# Side-chain preferences at an antibody interface with 6-O-methylguanine DNA methyltransferase

Target sequence: MDALMTFDESVYAAVRLIPRGRVATYGQIALLCGNPRASRAVGWALRRNPSPGAEIPCHRVVNREGRLAPAFAFGGPGAQRDLLEAEGVPFFADGRVDLKRCAWYGPKEGGSV

Starting antibody Fv: VH: EVQLVESGGGLVQPGGSLRLSCAASGFTSDRDSTDWVRQAPGKGLEWVASIFEGGLLISYADSVKGRFTISADTSKNTAYLQMNSLRAEDTAVYYCAREPVSLRTYWGQGTLVTVSS VL: DIQMTQSPSSLSASVGDRVTITCRASQSIYSHLAWYQQKPGKAPKLLIYSADSLQSGVPSRFSGSRSGTDFTLTISSLQPEDFATYYCQQSFSEWYTFGQGTKVEIK

Folding the sequences together gives this model.
Amino acid sequence: MDALMTFDESVYAAVRLIPRGRVATYGQIALLCGNPRASRAVGWALRRNPSPGAEIPCHRVVNREGRLAPAFAFGGPGAQRDLLEAEGVPFFADGRVDLKRCAWYGPKEGGSV
Amino acid sequence: EVQLVESGGGLVQPGGSLRLSCAASGFTSDRDSTDWVRQAPGKGLEWVASIFEGGLLISYADSVKGRFTISADTSKNTAYLQMNSLRAEDTAVYYCAREPVSLRTYWGQGTLVTVSS
Amino acid sequence: DIQMTQSPSSLSASVGDRVTITCRASQSIYSHLAWYQQKPGKAPKLLIYSADSLQSGVPSRFSGSRSGTDFTLTISSLQPEDFATYYCQQSFSEWYTFGQGTKVEIK
């Protein structure tokens, strides 16, 4: 299975699992893909995603401080924030996501509604 | 046409500091990745530091961690490498490499840093 | 750290020869491997990205391939301008690493 799946496909599969209203860090996605030091490869995989927000919720991935992508493909500045706020994701005044309230750590944790 | 110009190299004593700049032209994007790669005289290529999308992800080689700081000013289309506590082994040509589209890396011509008494 | 072991370290060849250079990654990097050419006093030039994709403007005599963690750069018919040093580079982990280089010299 792993020999037939690209790293990008593994990333997209992991990101699909992030529940609405929750976020994961690039490092958490890298860990779920079996390579905890591959955060930058996760970043590039998400940037290559042809359907951001419809089938693969790439907007639910943030950096380890809770910061959003400064130029997200969804339509420019503020687009990622708009999507996350519509899902009820809490923010600090400085624009960081409040990770203590909404971080998702994987399927074992994120299975509840 | 994409062009990258490094600047800020020179001669400095051990323990000193320099700031390198990598200015890009021929594309306008604040959504790129910048890498600094160095090459000591007669040696191979060594990756130094990376900054992804203006600071979203930053990483350093162990040999420079704590001494070097990579940054970017997206309004100026420029990346920087602040080099502190320089050592003789930091002597190298420093290249800036930009990846404005994934896996399509452009390189500057390099700037020489010499750390010597 | 992902180590990239490149071989040979040097080779001598004649114009027209088929040249093969290999890199082995110490762990899986999928296809996140690039090949660079560097001539003395010049910046590296990207030849191959994603293990086997030819960069725009690079002659078709250059090709790349992957078998697991083993990667190969092939020059099908060596030309005078191909005498240079070649590097592989992995871009999978956050710590990019280069192979040690292969110097291709005139026989």
């Amino acid at each position: 299975m792993d020999a037939l799946m690209t790293f990008d496909e593994s990333v997209y599969a992991a990101v699909r699992l992030i529940p609405r209203g929750r976020v994961a860090t690039y490092g958490q996605i890298a860990l779920l893909c079996g390579n905890p030091r591959a955060s930058r490869a996760v970043g590039w995989a998400l940037r290559r995603n042809p359907s951001p927000g419809a089938e693969i919720p790439c907007h639910r991935v943030v950096n380890r401080e809770g910061r959003l992508a400064p130029a997200f493909a969804f339509g420019g500045p503020g687009a990622q924030r708009d999507l996350l706020e519509a899902e009820g994701v809490p923010f600090f005044a400085d624009g960081r996501v409040d990770l203590k309230r909404c971080a998702w750590y994987g399927p074992k944790e994120g299975g509840s509604v | 046409e994409v062009q990258l110009v490094e600047s800020g190299g020179g001669l400095v004593q051990p323990g000193g500091s320099l700031r390198l700049s990598c200015a890009a032209s021929g594309f306008t994007s604040d959504r790129d990745s910048t890498d600094w790669v160095r090459q000591a005289p007669g040696k191979g290529l060594e990756w130094v530091a990376s900054i992804f999308e203006g600071g979203l992800l930053i990483s350093y080689a162990d040999s420079v961690k704590g001494r070097f700081t990579i940054s970017a000013d997206t309004s100026k289309n420029t990346a920087y490498l602040q080099m502190n506590s320089l050592r003789a082994e930091d002597t190298a040509v420093y290249y800036c490499a930009r990846e404005p589209v994934s896996l399509r890396t452009y390189w500057g011509q390099g700037t020489l840093v010499t750390v010597s008494s | 750290d992902i180590q990239m072991t490149q071989s040979p370290s040097s080779l001598s060849a004649s114009v027209g020869d088929r040249v093969t250079i290999t890199c082995r990654a110490s762990q899986s990097i999928y296809s996140h491997l690039a090949w660079y050419q560097q001539k003395p006093g010049k910046a590296p030039k990207l030849l191959i990205y994603s293990a086997d994709s030819l960069q725009s403007g690079v002659p078709s005599r250059f090709s790349g391939s992957r078998s697991g963690t083993d990667f190969t750069l092939t020059i099908s018919s060596l030309q005078p301008e191909d005498f240079a040093t070649y590097y592989c580079q992995q871009s999978f982990s956050e710590w990019y690493t280069f192979g040690q280089g292969t110097k291709v010299e005139i026989k």

The target was a 6-O-methylguanine DNA methyltransferase DNA binding domain protein from the Terrabacteria group. The site centred on a helix bearing R40, W44, R47 and R48, flanked by F7, Y26 and loop residues including R37, N63 and P70. In the starting design, the heavy chain (HC) covered W44 and the loop around P70, the light chain (LC) reached F7 and R37, and the chains met at R40.

All structures and binding outcomes here are predictions, with no measured affinities behind them. Each candidate was made from the best design so far, the incumbent, and compared with it. Antibody residues carry an HC or LC prefix and are numbered sequentially along each chain; unprefixed residues belong to the target.

## CDR-H1 and CDR-H2 along the central helix

The first candidate, HC D32H in CDR-H1, ranked far better than the starting design. The aspartate had only grazed R47, and the histidine made similarly marginal contact with W44. Elsewhere, HC R31 lost its backbone hydrogen bond to R47, and HC S33 and HC E99 ceased to pack against W44. These contacts did not explain the gain. The candidate became the incumbent.

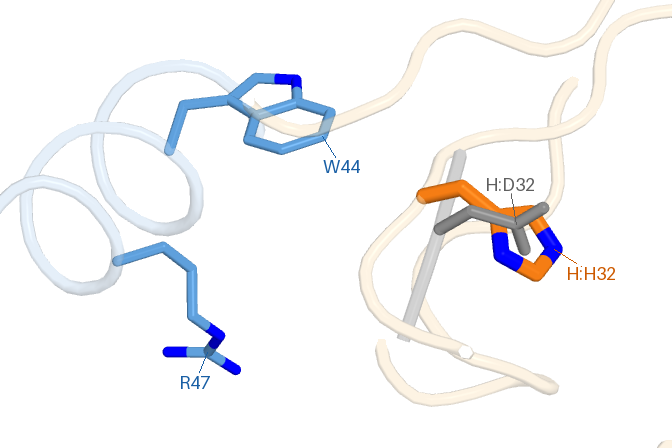
HC D32H is shown near W44 and R47, with the old side chain in gray, the new one in orange and target residues in blue. Dashes in these pictures mark polar contacts in a single prediction; the description keeps to bonds found in a majority of the models.

With HC L57S in CDR-H2, predicted affinity was far lower. The leucine had rested against Y26, S39 and R40, whereas the serine variant could not be placed reliably on the target. A small polar group probably could not replace the nonpolar surface that leucine offered the tyrosine ring, and leucine was retained.

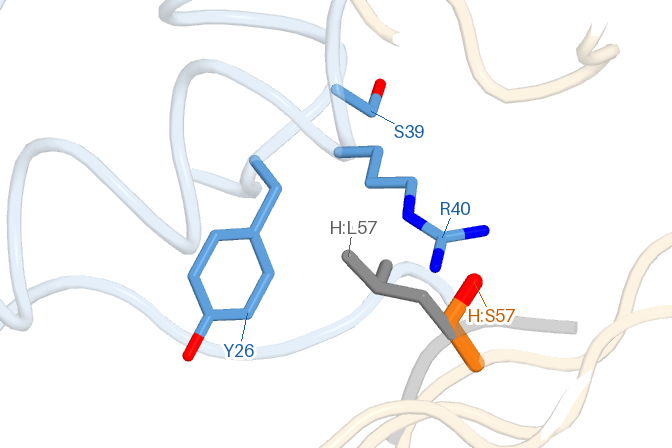
HC L57S is shown with Y26, S39 and R40.

## CDR-L3 at the start of the helix

Computed binding went down sharply with LC E94R, which was discarded. The glutamate residue had made backbone hydrogen bonds with R37 and R40. Arginine instead formed a salt bridge with D82 in a shifted pose, and HC L56 lost contact with Y26. A positive charge was plausibly unwelcome beside the target's arginines.

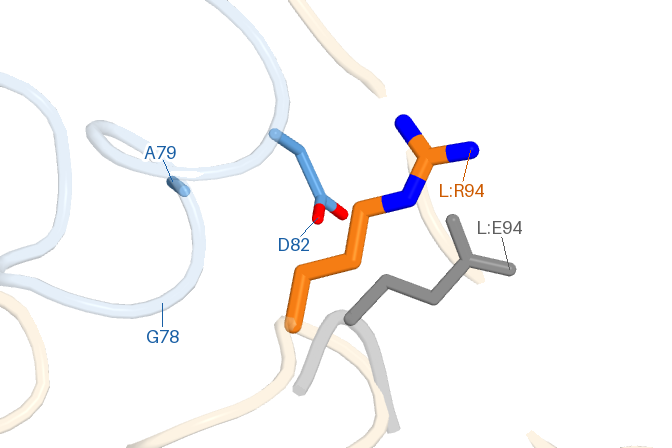
LC E94R is shown with G78, A79 and D82, with the old binder superimposed on the new pose.

LC F92G ranked far worse than the incumbent and was set aside. The phenylalanine had lain against F7, N35, A38 and A41; with glycine, no dependable binding arrangement emerged. Removing the side chain may have both uncovered F7 and loosened the loop.

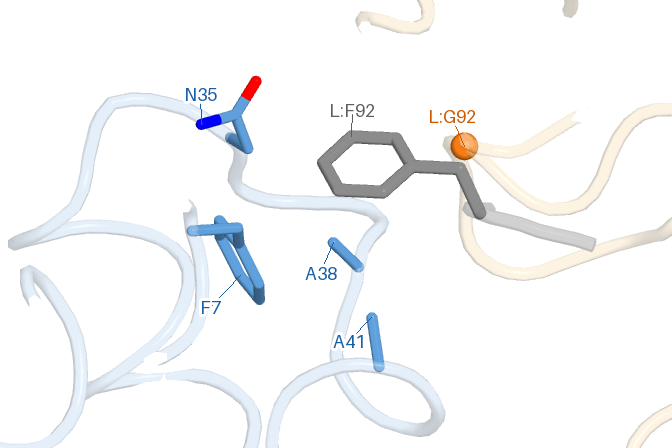
LC F92G is overlaid on the earlier design's pose beside F7, N35, A38 and A41.

## Heavy-chain loops around W44 and R47

HC V101I in CDR-H3 left predicted affinity about the same. Valine had contacted W44, while isoleucine also reached R47 and R48, and LC E94 gained packing against R37. Either branched hydrophobic residue appeared to suit this surface, and the incumbent kept valine.

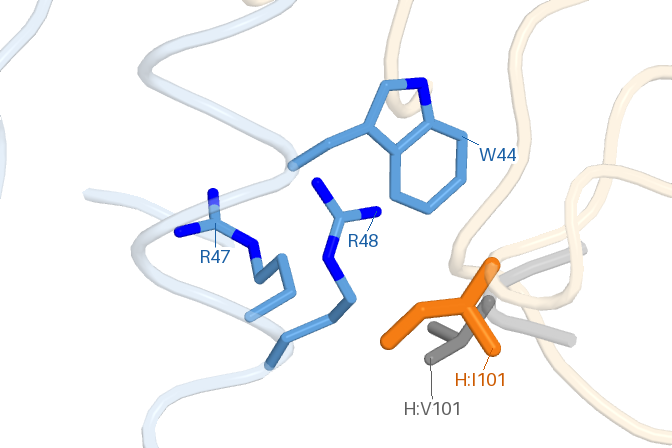
HC V101I is shown with W44, R47 and R48.

HC E53G in CDR-H2 was expected to hurt binding greatly. In the incumbent, the glutamate lay against R47 and P70 and formed a salt bridge with R47. The glycine variant had no well-defined placement, suggesting that the charge pair or its accompanying packing helped to position the loop. Glutamate stayed.

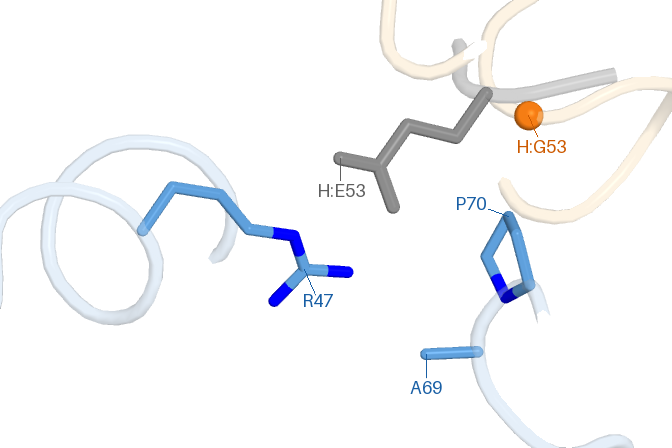
HC E53G is overlaid on the earlier design's pose near R47, A69 and P70.

With HC P100T in CDR-H3, computed binding went up. Neither proline nor threonine did more than brush W44, but their neighbours gained hydrogen bonds: HC E99 to W44, and the HC V101 backbone to R48. Releasing the constraint of the proline ring may have let the loop settle against the helix. The edit was carried forward alongside HC D32H.

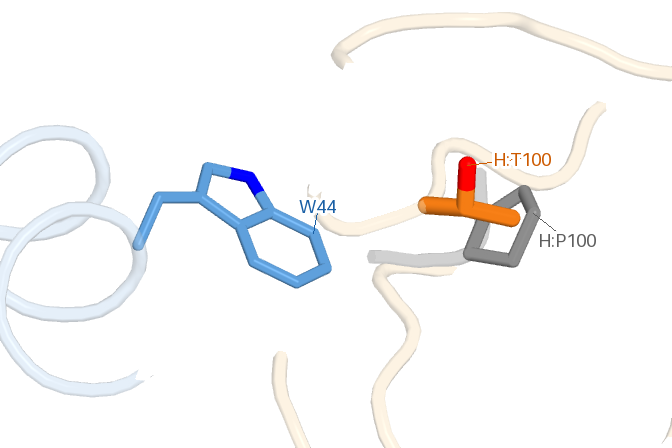
HC P100T is shown beside W44.

## The helix face and its aromatic flanks

The candidate bearing HC L56W in CDR-H2 ranked far lower and was dropped. Leucine had packed against N63 and A69. Tryptophan kept the backbone hydrogen bond to N63 but lay against Y26, G43, R47 and P70. HC E99 gained a salt bridge with R40 and the light chain gained contacts with A41, yet HC F52 lost G43, HC L57 lost Y26, and LC E94 lost its backbone bond to R40. The bulky indole seemed to intrude on surface that its neighbours had used.

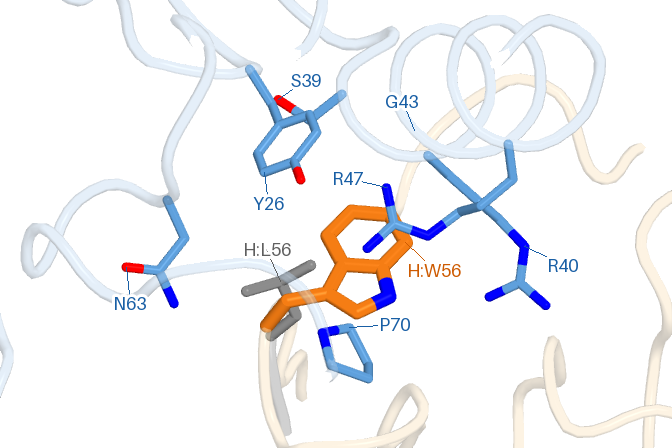
HC L56W is shown among Y26, G43, R47, N63 and P70.

Combining HC L57G with LC Y30F made predicted affinity far lower. Glycine held no stable contact where leucine had met Y26, S39 and R40. In CDR-L1, phenylalanine kept the tyrosine's contact with F7 but not with T6. A new salt bridge between HC E99 and R40 did not compensate. The result fitted the earlier loss with HC L57S, although the two edits could not be separated, and neither was kept.

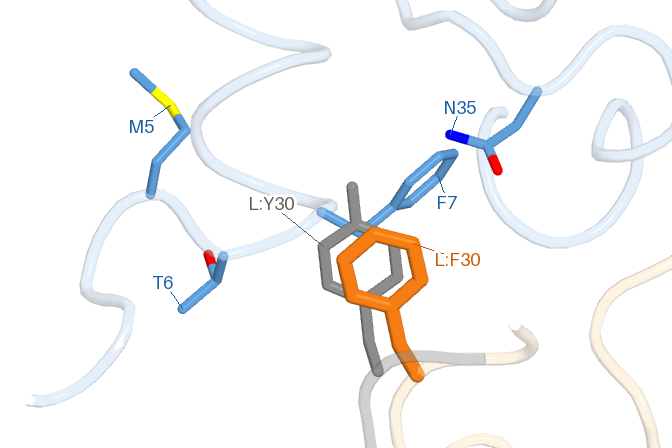
LC Y30F is shown with M5, T6, F7 and N35.

HC H32K and HC V101W together ranked far worse, leaving the incumbent in place. The histidine had been at the edge of W44, while the valine by now lay against W44, R47 and R48 and donated or accepted a backbone hydrogen bond with R48. No reliable complex was obtained for the variant. Added positive charge near an arginine-rich helix, crowding by tryptophan, or both might have been responsible.

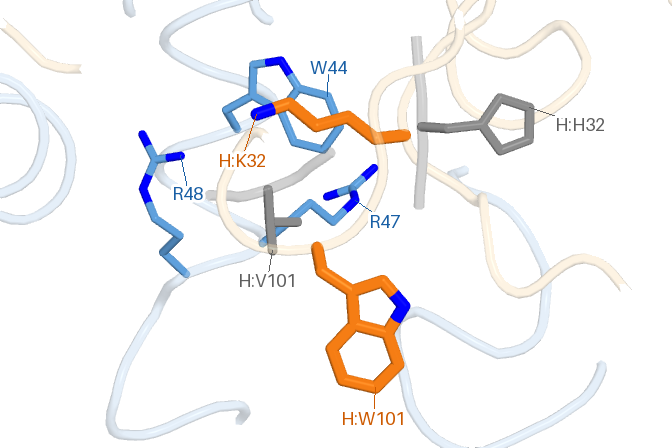
HC V101W and HC H32K are overlaid on the earlier design's pose with W44, R47 and R48.

Computed binding was essentially unchanged by HC F52W in CDR-H2. Phenylalanine had covered R40, G43 and W44; tryptophan extended this to Y26 and R47, while LC E94 lost its backbone bond to R40. The absence of a side chain at G43 probably left room for either flat ring. Phenylalanine was retained.

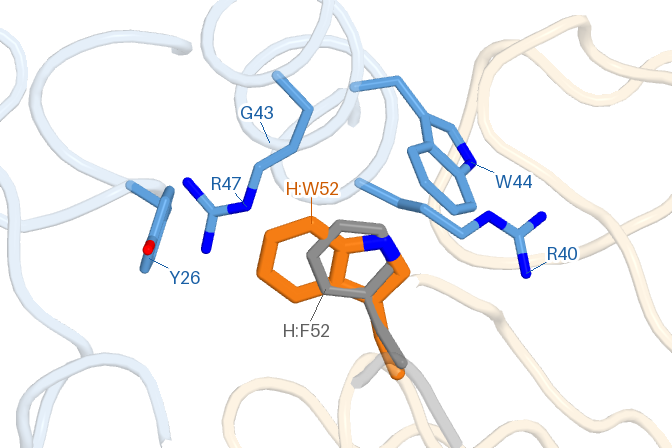
HC F52W is shown with Y26, R40, G43, W44 and R47.

## The surroundings of R40 and the rim of the site

The CDR-L3 pair LC F92M and LC E94D ranked higher than the incumbent. Methionine preserved only the phenylalanine's contact with F7. Aspartate kept the backbone bonds with R37 and R40, packed against R37, A38 and S39, and added hydrogen bonds to the backbone of S39 and R40. HC S59 also replaced HC S33 as a hydrogen-bond partner of R40. A short carboxylate is well suited to capping the exposed amides at the start of a helix, which offered a possible explanation, but neither edit was tested alone. Both entered the incumbent.

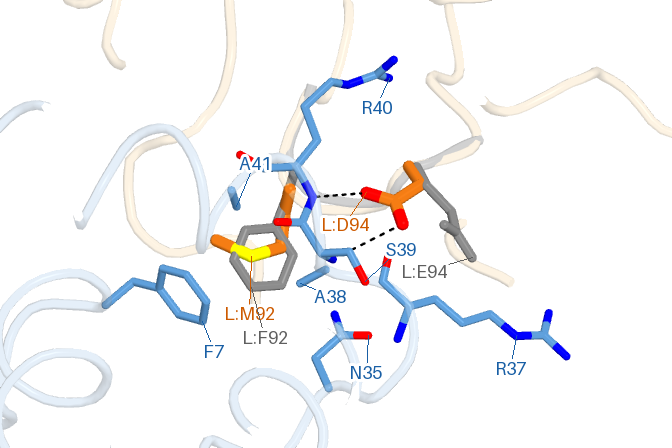
LC E94D and LC F92M are shown with F7, N35 and the stretch from R37 to A41.

Predicted affinity was lower with HC S33D and HC E53P, and the pair was rejected. In CDR-H1, aspartate packed against W44, which serine had only skimmed. Proline gave up the salt bridge with R47 and made only glancing contact with W44, P70 and F72. HC L56 gained R67 and L68, but HC E99 and HC L103 lost their hold on W44. Loss of the charge pair was again a plausible contributor, though not an isolated one.

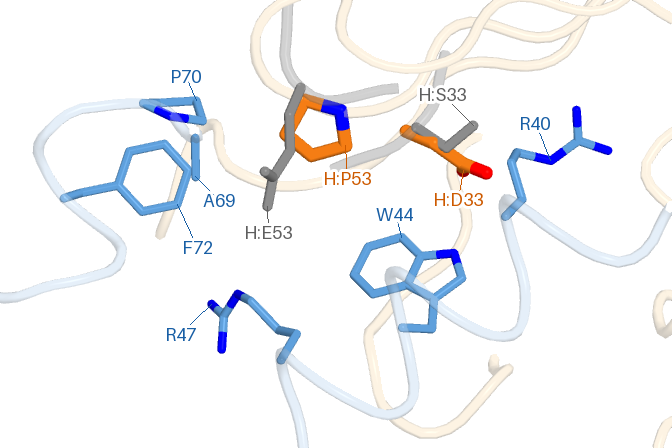
HC E53P and HC S33D are shown with R40, W44, R47, A69, P70 and F72.

LC Y30L ranked worse, so tyrosine remained. Leucine still met F7 but no longer T6, and the hydrogen bond from HC S59 to R40 disappeared. Phenylalanine had also missed T6, suggesting that the full reach of tyrosine was useful at this rim.

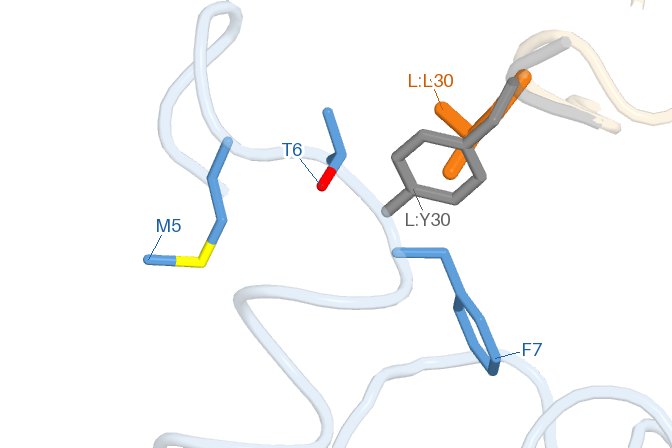
LC Y30L is shown beside M5, T6 and F7.

HC S33A made no appreciable difference to computed binding and was not adopted. Alanine, like serine, sat at the margin of R40 and W44. R40 gained a salt bridge with HC E99 while losing hydrogen bonds with HC S59 and the LC D94 backbone, changes that may have offset one another.

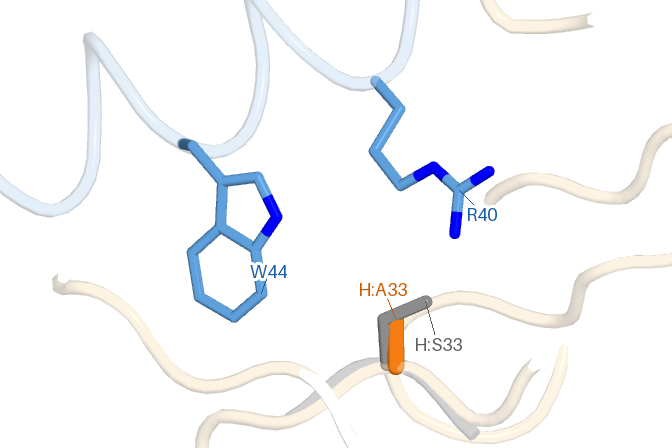
HC S33A is shown with R40 and W44.

The candidate carrying HC S59E and LC Y96Q ranked about level with the incumbent, which was kept. In CDR-H2, a salt bridge from glutamate to R64 replaced the serine's hydrogen bond to R40. In CDR-L3, glutamine still packed against R40 but lacked the tyrosine's hydrogen bond. R40 also lost bonds with HC S50 and the LC D94 backbone, while gaining HC E99 and the LC S91 backbone as partners. Its polar network appeared able to reorganise at little cost.

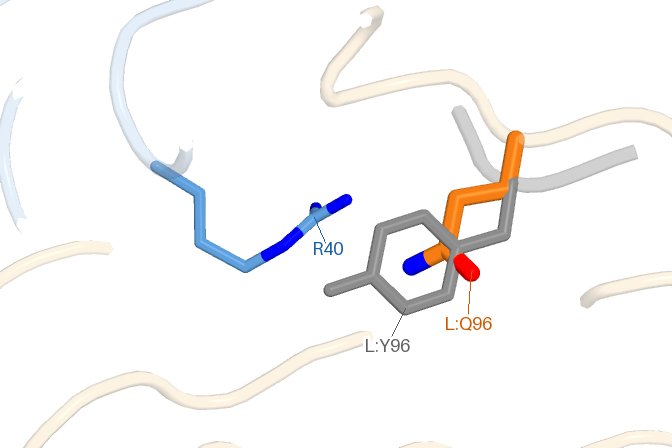
LC Y96Q is shown beside R40.

HC E53Y was expected to hurt binding severely and was not carried forward. Tyrosine maintained packing against R47 and P70 and added F72, but could not form the salt bridge. LC M92 gained A38, whereas HC S59 lost its bond to R40 and HC E99 its packing against W44. Together with the glycine and proline variants, this suggested that the position needed negative charge more than bulk.

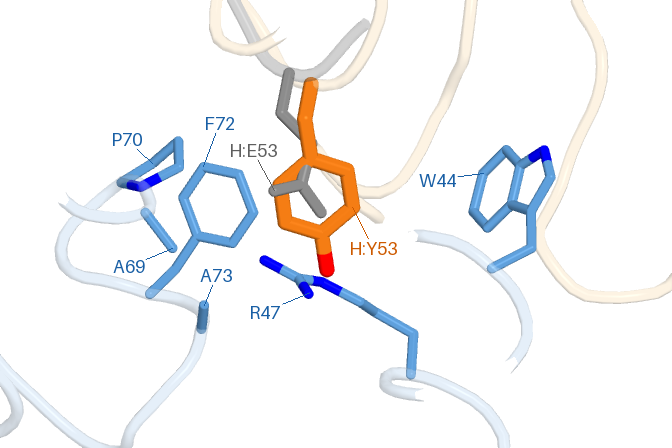
HC E53Y is shown with W44, R47, A69, P70, F72 and A73.

## The interface as a whole

The best design overall carried HC D32H, HC P100T, LC F92M and LC E94D. It ranked far better than the starting design, and its interface was predicted with confidence.

Final antibody Fv: VH: EVQLVESGGGLVQPGGSLRLSCAASGFTSDRHSTDWVRQAPGKGLEWVASIFEGGLLISYADSVKGRFTISADTSKNTAYLQMNSLRAEDTAVYYCARETVSLRTYWGQGTLVTVSS VL: DIQMTQSPSSLSASVGDRVTITCRASQSIYSHLAWYQQKPGKAPKLLIYSADSLQSGVPSRFSGSRSGTDFTLTISSLQPEDFATYYCQQSMSDWYTFGQGTKVEIK

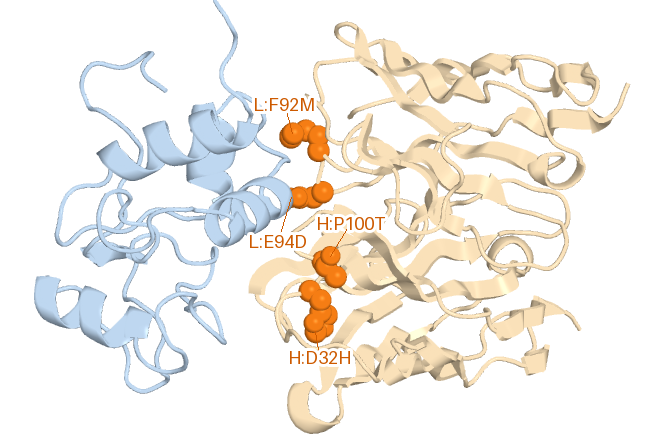
The whole final complex is shown with the target in pale blue, the binder in pale orange and side chains that differ from the start as orange spheres.

The predictions favoured acidic side chains placed along the target's basic helix: HC E53 against R47, HC D35 (never varied) against R40, and LC D94, as tested with LC M92, at the helix start. Around these they favoured leucines at HC 56 and HC 57 near Y26, an aromatic ring at HC 52 over G43, valine or isoleucine at HC 101 against W44, and tyrosine at LC 30 with a hydrophobic side chain at LC 92 to cover F7. Histidine at HC 32 and threonine at HC 100 were preferred despite little direct contact, while HC 33 accepted alanine, and HC 59 and LC 96 tolerated a joint polar exchange.

They disfavoured removing the charge at HC 53, placing arginine at LC 94, cutting back the side chain at HC 57 or LC 92, enlarging HC 56 to tryptophan, and pairing lysine at HC 32 with tryptophan at HC 101. Wider contact alone was not enough to raise predicted affinity; matching charge and size to each part of the site appeared to matter more.